Minibinder mutations against an archaeal methylated-DNA--protein-cysteine methyltransferase

A helical arginine, paired with acidic side chains of the starting minibinder, marks this site on methylated-DNA--protein-cysteine methyltransferase, an archaeal DNA repair protein. All structures and binding outcomes described here are computational predictions, not experimental measurements.

Target sequence: MTKIKDELFKLLTKIPKGKVTTYKSLAEKLKTSPRAVGRMLNTNTKLVIIPCHRVINNNGLIGGYKNGAPKKKALLRKEGVIFDKHLVSKNCIYKFL

Starting 90-residue binder: NLNIDPKNMSESDIAKLRAAVAEAQRLADEGRYEESEDVLEEIMNAIDDFFEYMDEYASKKEKKEKAPLMKAAKSIAFDALDIAEAIANQ

In silico complex, binder last:
């Protein structure tokens, strides 16, 4: 878990302010499942440093409800992420190289 | 608590999710915000699991057959998130 979690956090540091990625995209890069990614993010004690809030569901919904979806939405909006009601705009999706 | 299997999502499971939204709203109306948010978390996790299943494993045929259930689940997710935002604005 530690090695794949370190790779996860490295990927997260690439996501700029105003962009998000999905659990699915991260899972594909790490060759794991979206649920496993969610569990690794939920154990993060470095939330301030690592932008775990920039990870959403593949369907455009925020997901990751443990820390309060409204707080996550508010933070993403402050960073410049555009929402249509509860859906993140597709133009804000970060694509890994 | 909801005991919903994302592989076997049914209309009765949609009814359970709608009942859970109503419960979350009732708790929020009573000022029981932490309990309401616990229910909302269960709702959103069940819906996320359903959509993950449909995205990762369902055939084109199954996606077409369950399209009405996906539409209902999305509507329920919007209702749940509306409650969550109302709580946050308290």
């Amino acid at each position: 878990m530690t090695k794949i979690k370190d790779e996860l956090f490295k990927l997260l540091t690439k996501i700029p302010k105003g962009k998000v990625t999905t659990y699915k995209s991260l899972a594909e890069k790490l060759k794991t499942s979206p649920r496993a990614v969610g569990r690794m993010l939920n154990t993060n004690t470095k939330l301030v440093i690592i932008p775990c809030h920039r990870v959403i569901n593949n369907n455009g919904l925020i997901g990751g409800y443990k820390n309060g979806a409204p707080k996550k939405k508010a933070l993403l909006r402050k960073e410049g992420v555009i929402f249509d009601k509860h859906l993140v705009s597709k133009n804000c999706i970060y694509k890994f190289l | 608590n909801l005991n919903i299997d994302p592989k076997n999502m049914s209309e009765s499971d949609i009814a359970k999710l709608r009942a859970a939204v109503a419960e979350a709203q009732r708790l929020a109306d009573e000022g029981r915000y932490e309990e309401s948010e616990d229910v909302l978390e269960e709702i959103m996790n069940a819906i996320d699991d359903f959509f993950e299943y449909m995205d990762e494993y369902a055939s084109k045929k199954e996606k077409k057959e369950k399209a009405p259930l996906m539409k209902a689940a999305k509507s329920i997710a919007f209702d749940a998130l509306d409650i969550a935002e109302a709580i946050a604005n308290q």

Each candidate mutates the reference, which is the best binder so far, and its mutations carry forward only if it becomes the new reference.

A84M with E85W is strongly disfavored by the calculation. In the binder's third helix, Ala84 rests on target Tyr65 and Pro70, while Glu85 forms a salt bridge with target Lys73. Added bulk and lost charge may both hurt, but the candidate cannot be placed reliably on the target.

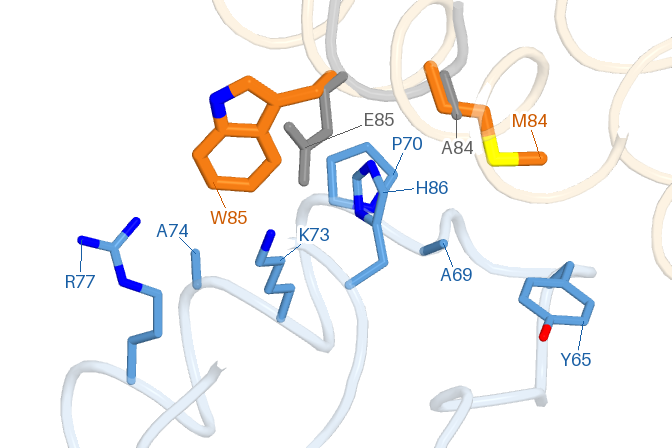
A84M and E85W near target Tyr65, Pro70 and Lys73, with old side chains gray, new ones orange and target residues blue. In every panel, a dashed line is a polar contact in that particular model; some don't hold up in repeat predictions, and the text doesn't count them.

With D49S, F78S and A84G, computed binding goes down. The mutations remove binder Asp49's salt bridge to target Arg35 and the ring that meets target Lys85, His86 and Leu87. Glycine may also loosen the helix, though the resulting arrangement is uncertain.

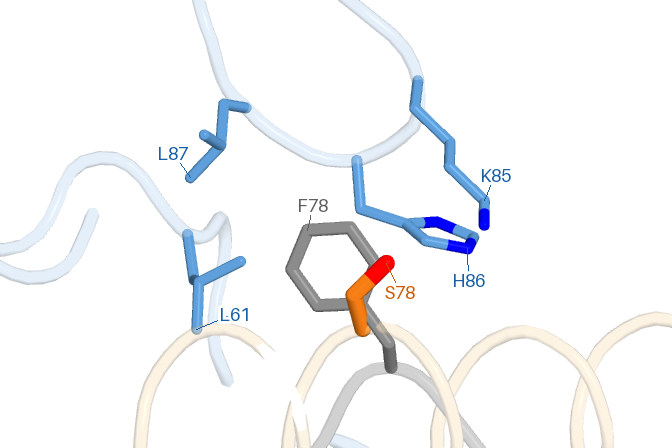
F78S beside target Lys85, His86 and Leu87.

E37F and L40M make the modelled interaction much weaker. In the binder's second helix, Leu40 lies against target Tyr65, which Glu37 only grazes. No dependable binding mode emerges, and these modest contacts do not explain so large a loss.

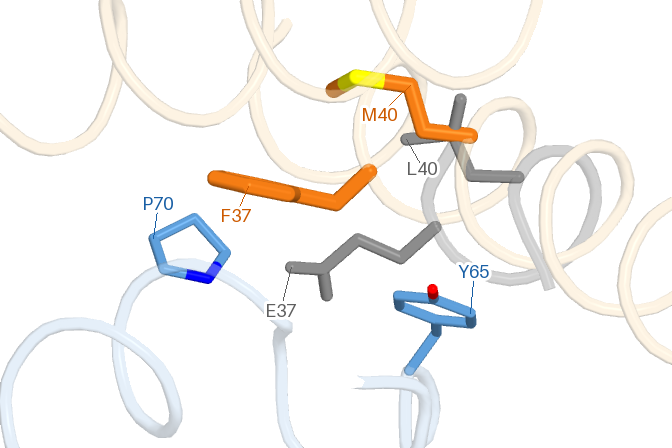
E37F and L40M near target Tyr65 and Pro70.

A22E with F78D is disfavored by the calculation. Binder Ala22 has no lasting target contact, whereas Phe78 covers the target loop from Lys85 to Leu87. A short, charged aspartate may cover it poorly, but the new contacts are unresolved.

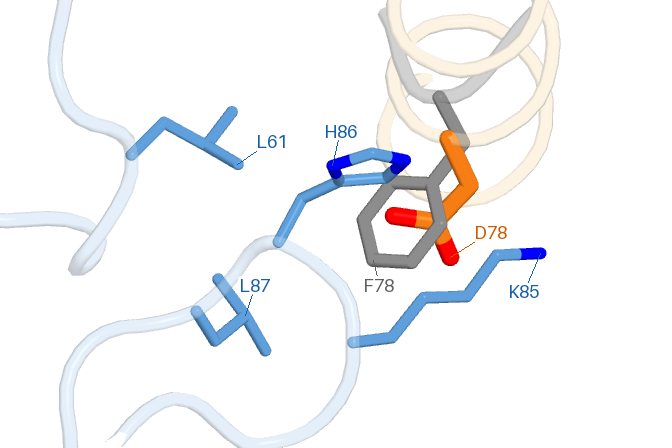
F78D with target Leu61, Lys85, His86 and Leu87.

With E52W and F78I, the modelled interface improves greatly, and this candidate becomes the reference. Binder Glu52 touches target Pro34 and pairs with Arg35. Tryptophan gives up that salt bridge but spreads across target Tyr23, Pro34, Arg35 and Gly38, and hydrogen bonds to Asn57. Binder Ile78 only brushes target Leu61 and His86, while binder Asp48 gains a hydrogen bond to the target's Gly64 backbone. The broad indole ring offers a plausible explanation, although the two mutations are not tested separately.

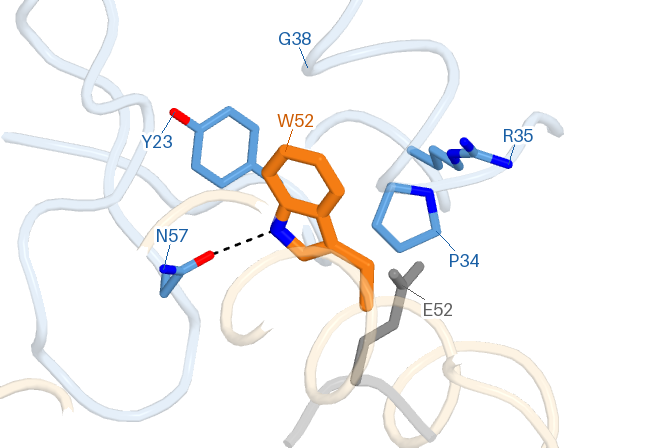
E52W among target Tyr23, Pro34, Arg35, Gly38 and Asn57.

D82Q and A84R send computed binding sharply down. Binder Asp82 pairs with target Lys85 and hydrogen bonds to His86. Glutamine cannot keep the salt bridge, and arginine may crowd target Tyr65 and Pro70 where alanine fits. The predicted complex is too uncertain to confirm either cause.

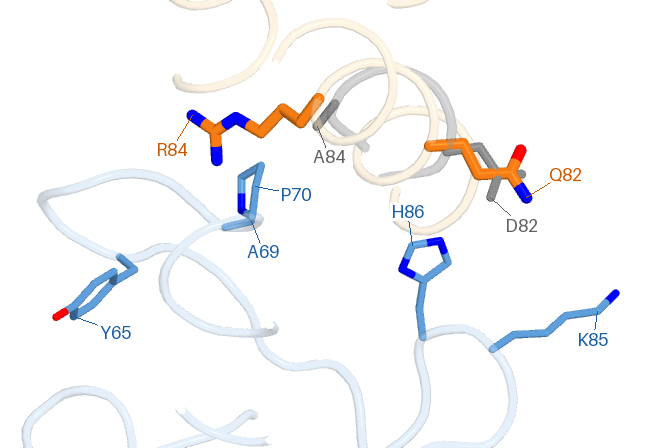
D82Q and A84R near target Tyr65, Pro70, Lys85 and His86.

With E37L and W52D, the modelled interface deteriorates badly. Binder Glu37 has little contact to lose, but aspartate is too small to span the target surface from Tyr23 to Gly38 as binder Trp52 does. That is a likely cause, though the binder finds no clear placement.

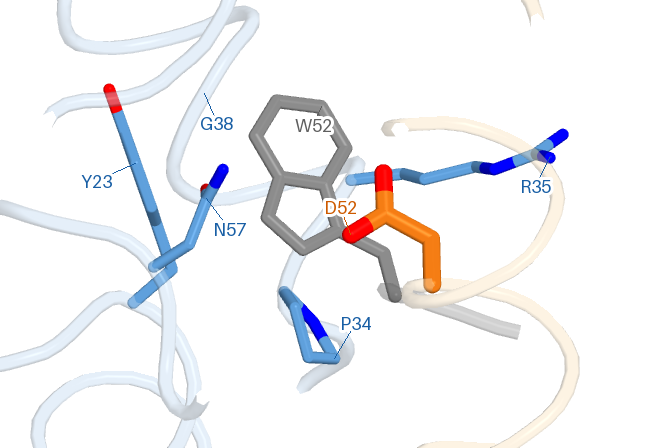
W52D beside target Tyr23, Pro34, Arg35 and Asn57.

L40F, K74E and A84D together are strongly disfavored by the calculation. Binder position 40 shifts from target Tyr65 to Ala69. Binder Lys74 hydrogen bonds to the target's Asn59 backbone and touches Leu87, whereas Glu74 meets target Leu61. Binder Asp84 keeps target Pro70 but loses Tyr65. Setting carboxylates against nonpolar residues may outweigh the new packing made by binder Phe51 and Leu81.

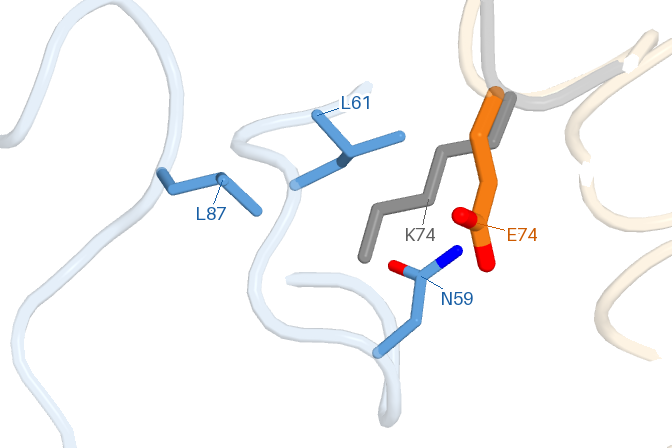
K74E near target Asn59, Leu61 and Leu87.

W52E with A88F leaves the modelled interaction much weaker. Binder Phe88 extends alanine's contact with target Pro70 to Lys71. However, binder Glu52 keeps only target Arg35 among tryptophan's partners, and binder Leu40 and Met44 leave target Tyr65. The shrunken footprint at position 52 probably costs more than the added ring can repay.

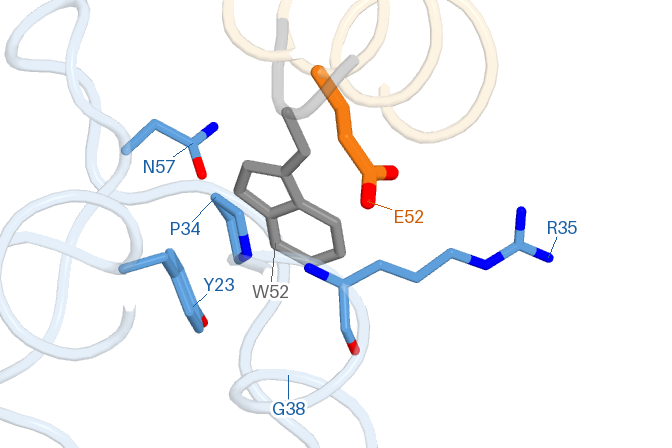
W52E with target Tyr23, Pro34, Arg35 and Asn57.

With M44I and A88F, computed binding goes up, and both mutations enter the reference. Binder Phe88 reaches target Pro70, Lys71 and Ala74, where alanine meets only the proline. Binder position 44 moves from target Tyr65 to Gly63, and binder Ile78 and Leu81 gain target Leu61 and Ile62, respectively. Binder Leu40, Glu41 and Ala84 also leave target Tyr65, suggesting that this tyrosine is dispensable. The ring's wider coverage of the target helix may help, but its share is not isolated.

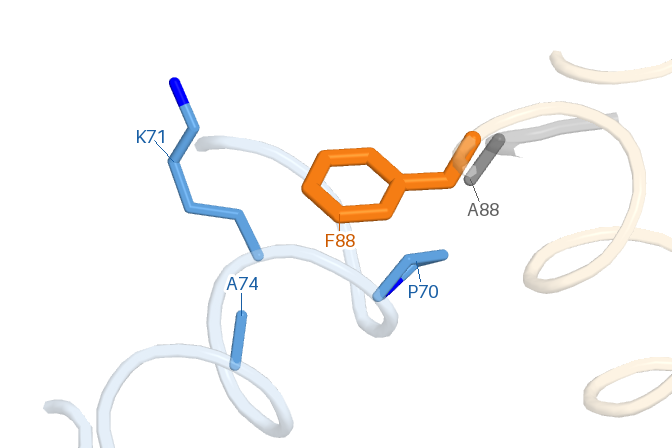
A88F beside target Pro70, Lys71 and Ala74.

The combination of A46S, K61E and K74M is favored by the calculation and becomes the reference. Binder positions 46 and 61 make no stable target contact before or after. Binder Met74 loses lysine's hydrogen bond to the target's Asn59 backbone but nestles against Asn59, Leu61 and Leu87. Binder Phe51 gains target Asn59 and Leu61, and binder Leu81 also reaches that leucine. An uncharged methionine may let a hydrophobic cluster close here, though the other mutations could contribute indirectly.

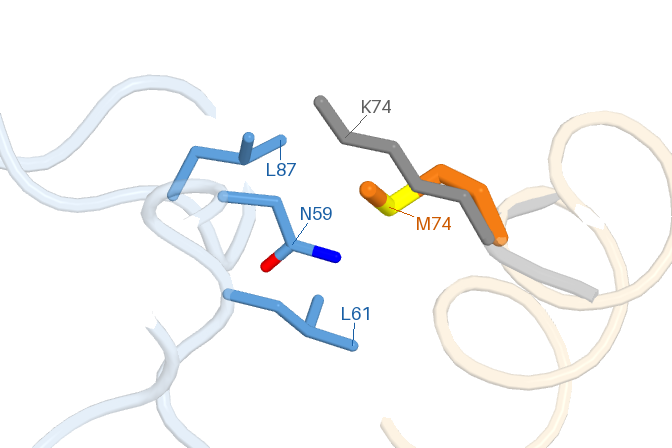
K74M among target Asn59, Leu61 and Leu87.

With F51Y, W52F and A84Y, the modelled interface deteriorates sharply. Binder Phe52 retains target Tyr23, Pro34 and Arg35 but loses Gly38 and the hydrogen bond to Asn57. Binder Tyr51 and Leu81 both lose target Leu61. Binder Tyr84 adds target Ala69, apparently too little to make up for the thinner packing elsewhere.

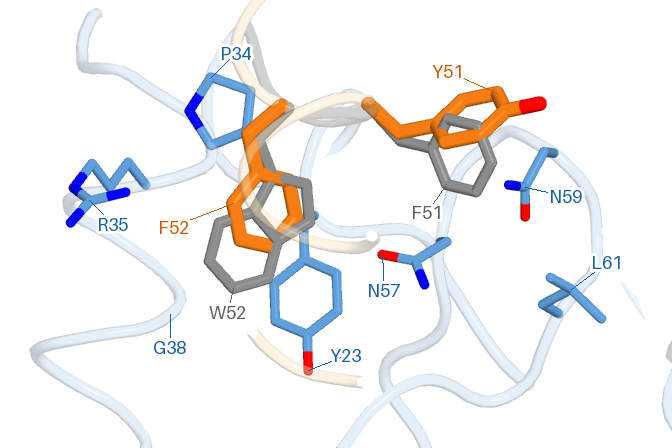
F51Y and W52F near target Tyr23, Arg35, Asn57, Asn59 and Leu61.

A77L, E85Y and F88Q bring computed binding far down. They remove the salt bridge to target Lys73, replace the ring over target Pro70, Lys71 and Ala74 with a polar amide, and enlarge an alanine that skims target Leu61. Any of these could matter, and no trustworthy structure separates them.

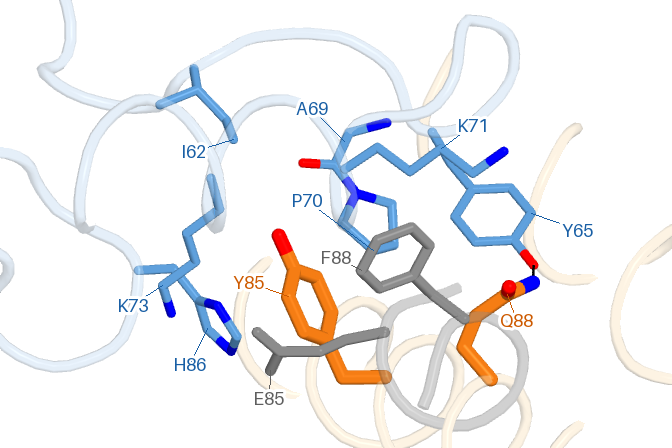
E85Y and F88Q near target Pro70, Lys71, Lys73 and His86.

W52E with E85D is heavily disfavored by the calculation. Binder Glu52 regains the salt bridge to target Arg35 but loses tryptophan's other partners. The binder's shorter Asp85 keeps target Lys73 but no longer reaches His86. Renewed packing against target Tyr65 does not compensate, and charge pairing seems a poor substitute for broad surface contact.

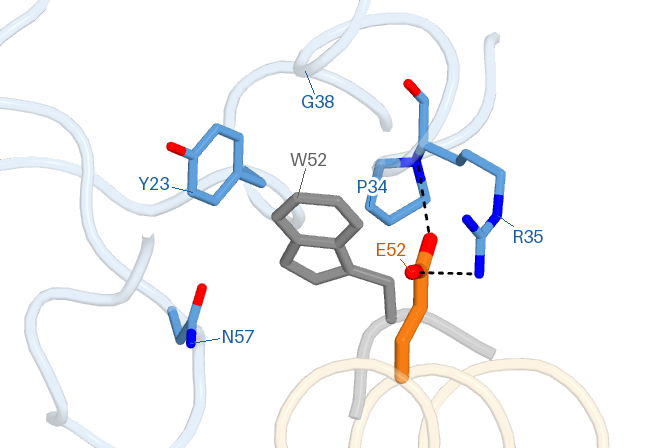
W52E beside target Tyr23, Pro34, Arg35 and Gly38.

With W52F and E85D, the modelled interaction gets weaker. Binder Phe52 again misses target Gly38 and Asn57, and binder Asp85 again misses target His86. Only position 52 differs from the preceding candidate, so the milder loss suggests that a ring suits this spot better than a carboxylate.

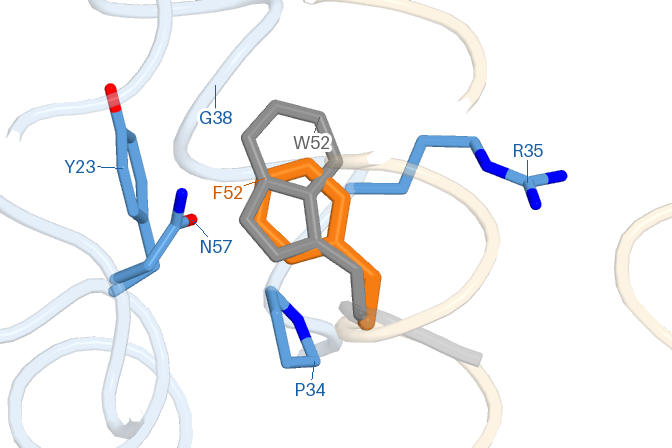
W52F among target Tyr23, Pro34, Arg35, Gly38 and Asn57.

I78E and L81N cause a large drop in computed binding. Binder position 78 touches the target only lightly either way. Binder Asn81 keeps target His86 but loses leucine's contacts with Leu61 and Ile62, and binder Phe51 also leaves target Asn59 and Leu61. The polar replacements probably break up the hydrophobic cluster.

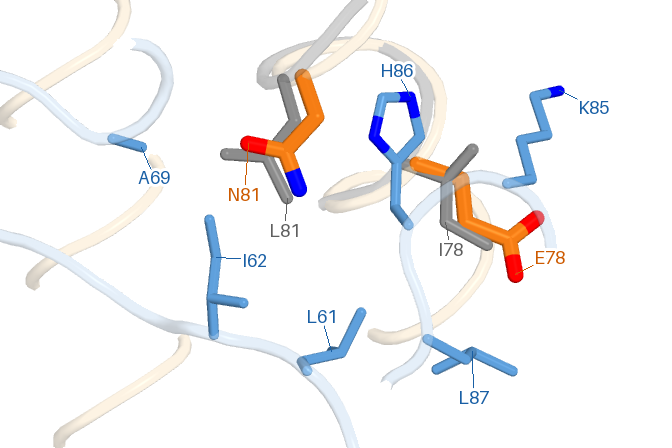
I78E and L81N near target Leu61, Ile62 and His86.

The best design overall carries M44I, A46S, E52W, K61E, K74M, F78I and A88F, and the calculation strongly favors it over the start.

Final sequence: NLNIDPKNMSESDIAKLRAAVAEAQRLADEGRYEESEDVLEEIINSIDDFFWYMDEYASKEEKKEKAPLMKAAMSIAIDALDIAEAIFNQ

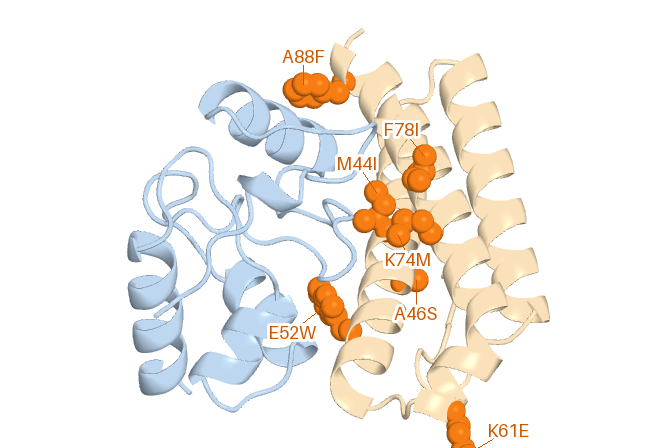
The final complex, with the target pale blue, the binder pale orange and side chains that differ from the start as orange spheres.

The predictions favor tryptophan at binder position 52, where it covers target Tyr23, Pro34, Arg35 and Gly38 and hydrogen bonds to Asn57. They also favor nonpolar binder side chains around target Leu61, namely Phe51, Met74 and Leu81, and the pairing of Ile44 against target Gly63 with Phe88 over target Pro70, Lys71 and Ala74. Acidic binder residues supply the polar links: Asp48 to target Asn57 and Gly64, Asp49 to target Arg35, Asp82 to target Lys85 and His86, and Glu85 to target Lys73.

The predictions argue against an acid or a smaller ring at binder position 52, acidic or small polar replacements around target Leu61, and changes to binder Asp82, Ala84 or Glu85. Because the mutations come in groups, each single-position preference remains an inference.